Side-chain choices in a minibinder against a DUF1828 protein

An arginine projected from a helix of the target, a DUF1828 domain-containing protein from Exiguobacterium, beside the strand with which an 87-residue minibinder paired. Every structure and binding outcome described here was predicted by computer rather than measured.

Target sequence: MNGRHPDFTTSRLHIEAVDTTDGCVWTLELRDEHQQVATMQLAGQQLSYDAIDPSDAAGYVEEALRVITAYLARTLLLPSVTGRGGEAVVWEKSGFERTDDGFSLALTH

Starting binder: SKFYSVKNLKEAKEKVEEIAEELVARGYDADITYPPFDPEKKALTIEAYAENKKGNTVDILARPVGEAETAEEAKKLPVLIKVVENN

Predicted complex (target, then binder):
Amino acid sequence: MNGRHPDFTTSRLHIEAVDTTDGCVWTLELRDEHQQVATMQLAGQQLSYDAIDPSDAAGYVEEALRVITAYLARTLLLPSVTGRGGEAVVWEKSGFERTDDGFSLALTH
Amino acid sequence: SKFYSVKNLKEAKEKVEEIAEELVARGYDADITYPPFDPEKKALTIEAYAENKKGNTVDILARPVGEAETAEEAKKLPVLIKVVENN
Repeated sequence: MNGRHPDFTTSRLHIEAVDTTDGCVWTLELRDEHQQVATMQLAGQQLSYDAIDPSDAAGYVEEALRVITAYLARTLLLPSVTGRGGEAVVWEKSGFERTDDGFSLALTH
Repeated sequence: SKFYSVKNLKEAKEKVEEIAEELVARGYDADITYPPFDPEKKALTIEAYAENKKGNTVDILARPVGEAETAEEAKKLPVLIKVVENN
């Protein structure tokens, strides 16, 4: 609440923002267990994520991408965002398209 | 529309989270956004959005009564919570 970027709560997650020089790191925690499952980083216009257990994290990261990309589109008014790392299926299920260097999503307003 | 009046931001957060949990129990998927302090509007707000499988939606806005110069002042202002259900 006191940084430059919002926190979120979704059906399964608490998503807490920590400001960085060029963006933000969001910590993804399970609501009822306070167990961290992943982090998501915004650096410039690029998103990446790290999962504690990649085999279990895909749905949680997809849930976080839904609210974070909406924020990037509606509040930061970014025309596009790229994605790097992680699992291709996570990005693709979130609407990103494969590119030479990773993934890309056009953001409509 | 339903309105709730609470004493400060902490109580507003608790109330919005309670409403969101009730909406989830009723079959909604609910998200809460906690924007940072807005120095132009001099406000800290809490926003929530819920949608069910039938396409019904609920919009929730917790807005301070008055203005604050800092985030710490804003946390102490009374808050009005507006809940709008749309079919």

In the starting model, the binder's second strand made backbone hydrogen bonds with target D7 and T9, and its D29 and D31 formed salt bridges with that arginine, R66. The following binder loop lay against the target's N-terminal residues, while the first helix reached target R31. Each variant carried one binder mutation and was compared with the incumbent, the best design so far.

I32->H changed a second-strand residue whose backbone was hydrogen-bonded to that of target T9. The binder's predicted hold loosened, and the complex could no longer be modelled with confidence. Although the bond involved only backbone atoms, a beta-branched isoleucine may have supported the strand better than histidine did.

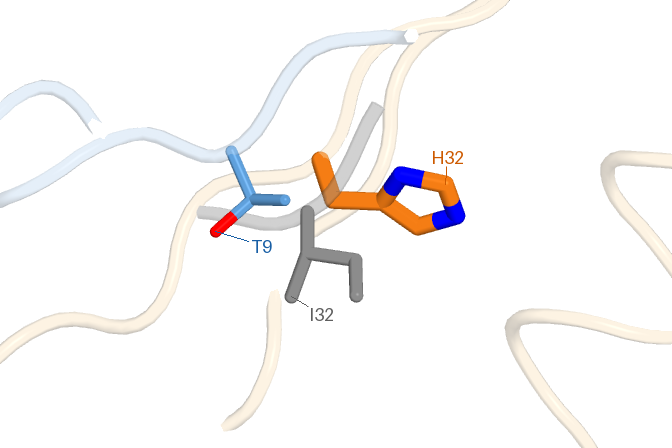
I32->H beside target T9, with the old side chain gray, the new one orange and target residues blue. These views use one predicted model apiece and draw its polar contacts as dashes; the description keeps to bonds found in a majority of the models.

F37->V altered a loop residue that shared a backbone hydrogen bond with target M1. The variant was predicted to bind less strongly. It had no reliable placement on the target, so its contacts could not explain the loss.

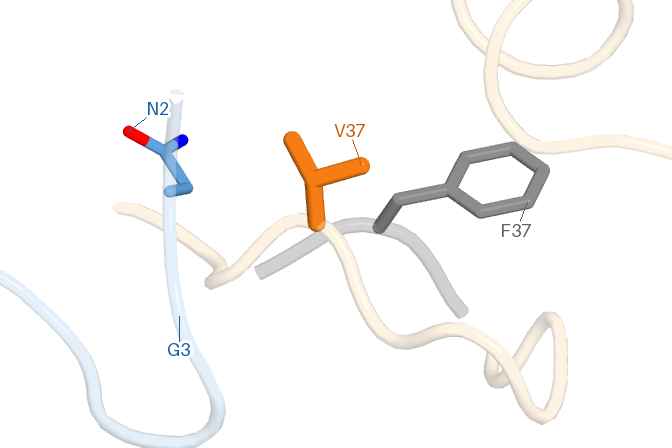
F37->V with target N2 and G3.

P35->L replaced a proline in the same loop that grazed target M1 and P6. The computed verdict was worse, and the binding geometry became uncertain. Leucine may have been too long for this position.

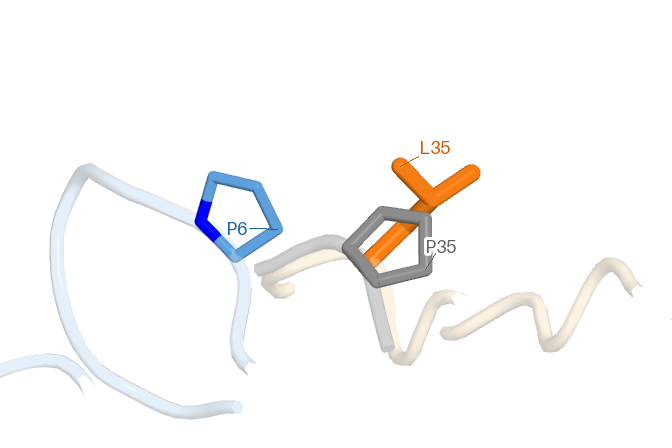
P35->L laid onto the earlier design's pose, near target P6.

D29->T removed one of the second strand's salt bridges to target R66. Predicted engagement faded, and the starting design remained the incumbent. No dependable arrangement emerged, leaving it unclear whether the lost charge or the added threonine was responsible.

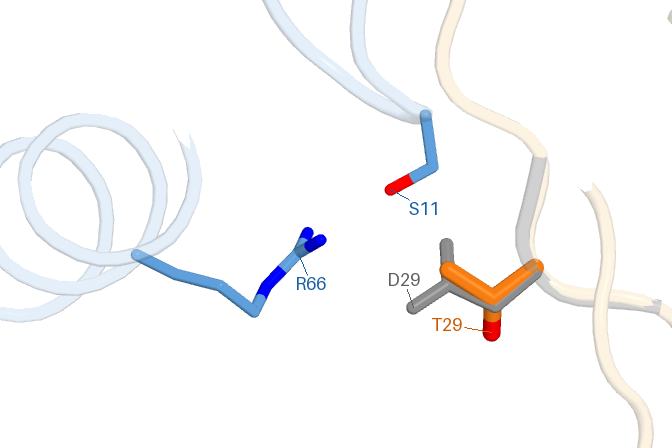
D29->T laid onto the earlier design's pose, near target S11 and R66.

E21->D shortened the first-helix residue that formed a salt bridge with target R31. The mutation seemed to help binding in the model and was carried forward. Aspartate kept the bridge, perhaps at a lower cost in flexibility because it has one fewer rotatable bond.

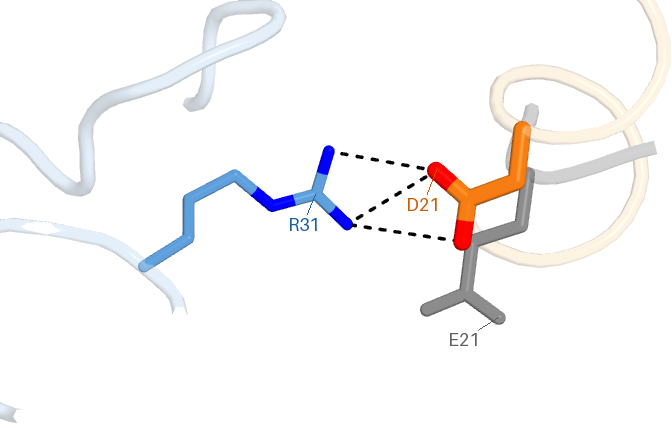
E21->D with target R31.

D21->Q exchanged that aspartate, paired with target R31, for a neutral amide. The modelled hold loosened, and D21 stayed. Glutamine only brushed R31, and binder I32 and Y34 lost their packing against target T9, along with a hydrogen bond from Y34 to T9. The salt bridge therefore appeared to help seat the nearby strand as well.

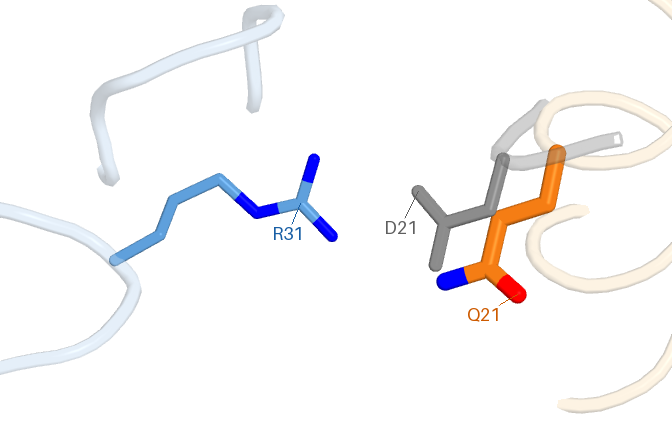
D21->Q with target R31.

D21->L put a hydrophobic side chain in place of the same partner of target R31. This variant was expected to bind less strongly, and it could not be positioned with confidence. Leucine resembles aspartate in its branching but cannot pair with arginine, which again suggested a need for negative charge.

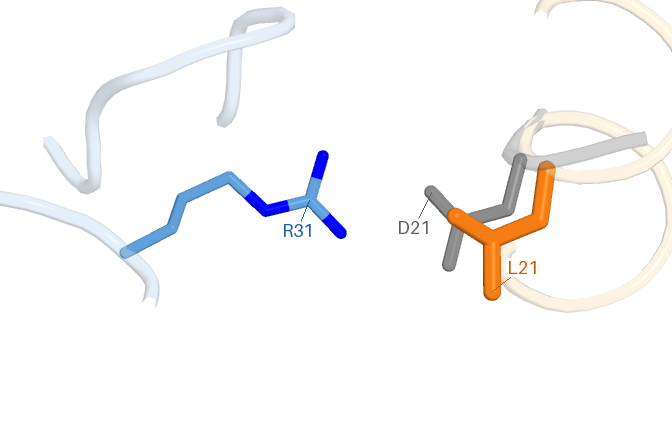
D21->L with target R31.

T33->M lengthened a second-strand residue that rested against target P6 and F8. The prediction came out better, and the variant became the incumbent. Methionine touched the same residues, while binder D29 lost its salt bridge to target R66. A flexible, nonpolar side chain probably fitted the proline and phenylalanine rings better than threonine had.

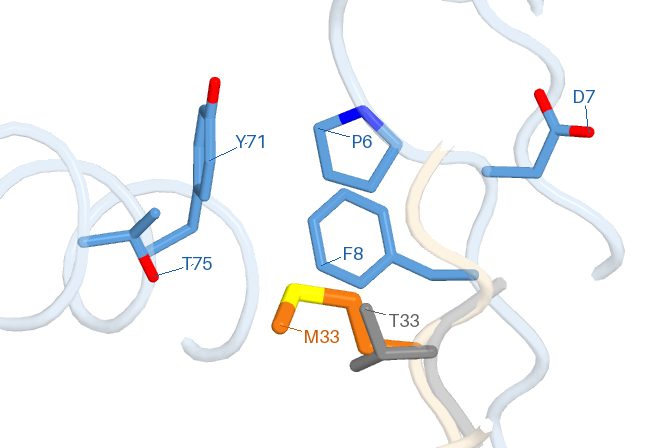
T33->M with target P6, F8, Y71 and T75.

L9->Y changed a first-helix residue with no consistent target contact. Predicted engagement intensified, and the mutation was kept. Tyrosine made no lasting contact either, so the interface offered no explanation for the gain.

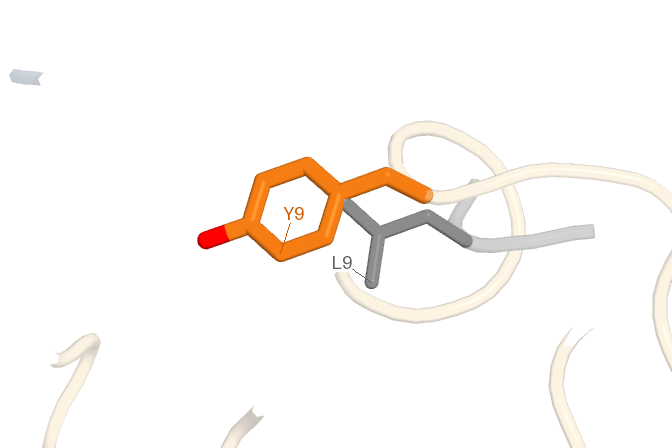
L9->Y, with no target residue close enough to be drawn.

M33->A trimmed the methionine, which in the incumbent now lay against target Y71 as well as P6 and F8. The mutation seemed to hurt modelled binding severely, and M33 was retained. Alanine reached only F8. Together with the threonine comparison, this suggested that the position needed enough nonpolar length to cover the cluster of rings.

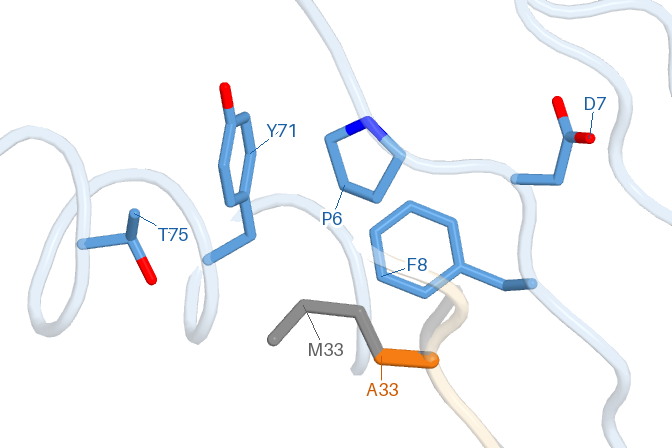
M33->A with target P6, F8, Y71 and T75.

D29->I replaced a second-strand aspartate that by then had no stable target contact. The predicted hold tightened greatly, making this variant the incumbent. Isoleucine merely skimmed target R66, too little to explain the gain. It may have stabilized the strand, although threonine also favors strands and had fared worse than aspartate. The difference could reflect isoleucine's greater hydrophobicity, or the fact that threonine had displaced an intact salt bridge.

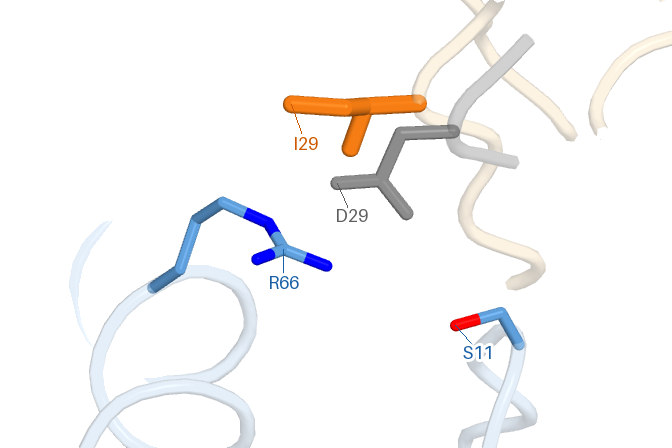
D29->I with target S11 and R66.

D31->H changed the second-strand aspartate that formed a salt bridge with target R66 and packed against V67. The variant was predicted to bind far less strongly. Histidine kept the V67 contact but lost the bridge, as would be expected of a mostly neutral side chain.

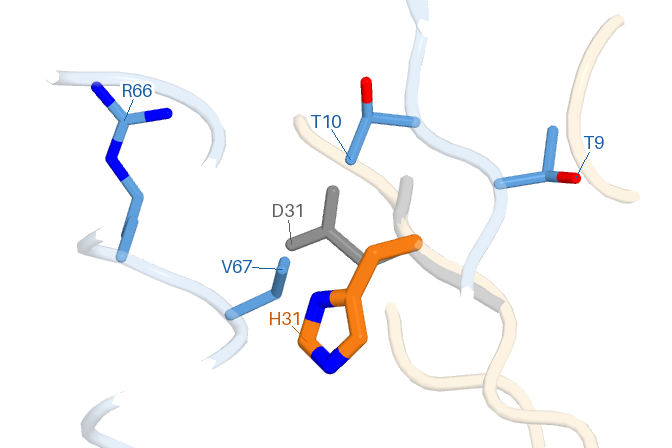
D31->H with target T9, T10, R66 and V67.

D31->F placed a nonpolar ring where the aspartate had met target R66 and V67. The computed verdict was far worse. Phenylalanine lay against target V67 and A70, but the added hydrophobic contact apparently could not make up for the missing charge pair.

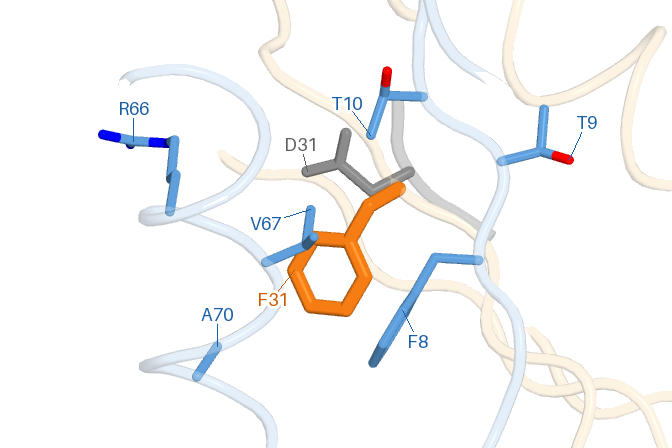
D31->F with target residues including R66, V67 and A70.

D31->Y substituted a hydroxyl-bearing ring for the same partner of target R66 and V67. Modelled engagement faded sharply. Tyrosine packed against target T10 and V67, and its hydroxyl seemed no substitute for a carboxylate beside the arginine. The incumbent kept D31.

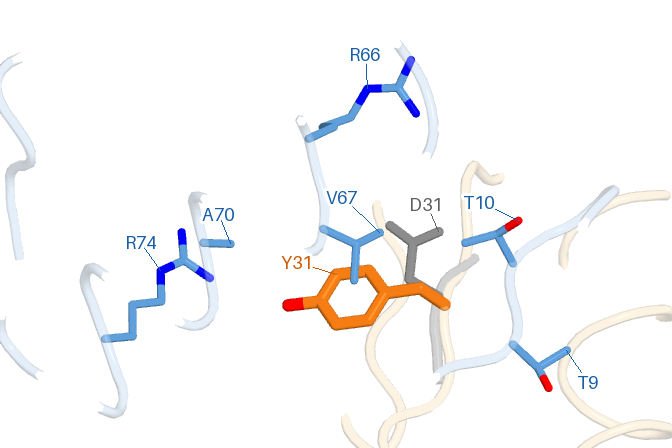
D31->Y with target residues including T10, R66 and V67.

P35->V changed the loop proline, now in light contact with target P6 alone. The mutation seemed not to matter for predicted binding and was not adopted. Valine touched P6 just as lightly. Its compact shape may have fitted where leucine had not, although the two were tried in different incumbents.

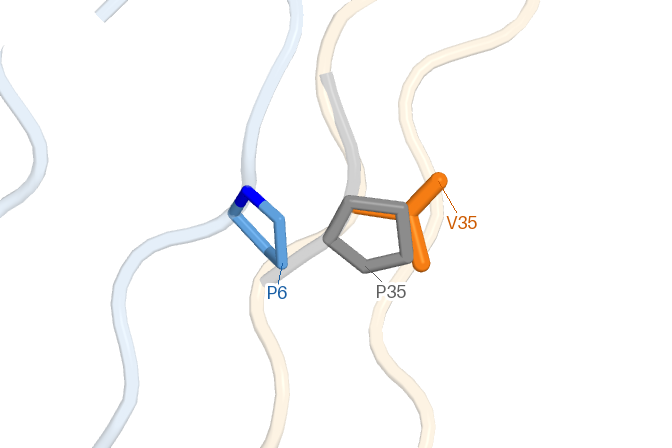
P35->V with target P6.

D31->S put a small polar residue in place of the aspartate contacting target R66 and V67. The predicted hold loosened, and the incumbent stood. Serine made only glancing contacts with target T9, T10 and V67. Its loss was milder than those of the three rings, suggesting that removing the charge carried one cost and adding bulk another.

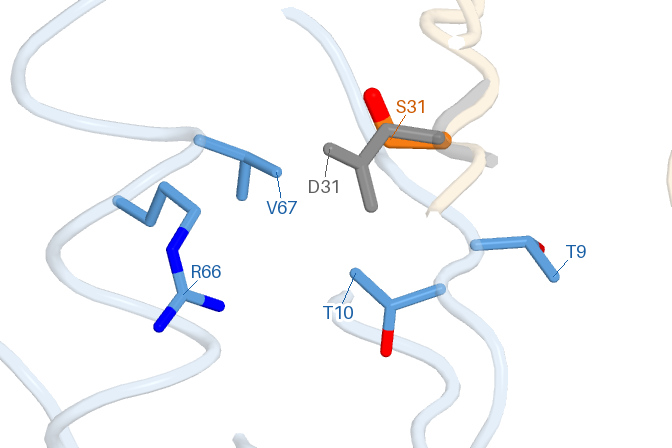
D31->S with target T9, T10, R66 and V67.

The best design overall was L9->Y + E21->D + D29->I + T33->M. It ranked far above the start in predicted binding, and its interface was modelled with confidence.

Final binder: SKFYSVKNYKEAKEKVEEIADELVARGYIADIMYPPFDPEKKALTIEAYAENKKGNTVDILARPVGEAETAEEAKKLPVLIKVVENN

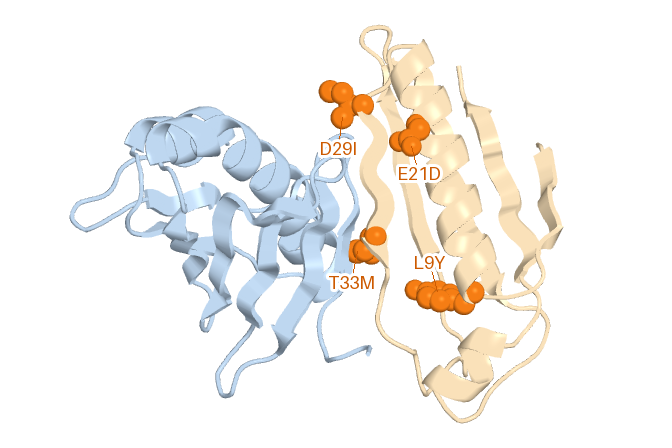
The final complex, with the target pale blue, the binder pale orange and the side chains that differ from the start shown as orange spheres.

Against this target, the predictions favored a paired strand supported by salt bridges and nonpolar packing. Binder I32 and Y34 supplied the backbone hydrogen bonds to target T9 and D7, respectively. Binder P36 covered target G3 through P6, while binder E17 and V24 rested on target T9 and S11, although neither these three nor Y34 was varied. The clearest side-chain preferences were for aspartate at binder position 21, facing target R31, aspartate at 31, facing R66 and V67, and a long nonpolar residue at 33, spanning P6, F8 and Y71.

The predictions also favored binder I29 and Y9, for reasons that direct contacts did not reveal, and accepted proline or valine at 35. They disfavored neutral replacements at 21 and 31, especially rings at 31, and short side chains at 33. Threonine at 29, histidine at 32, leucine at 35 and valine at 37 were likewise choices to avoid, at least in the starting design.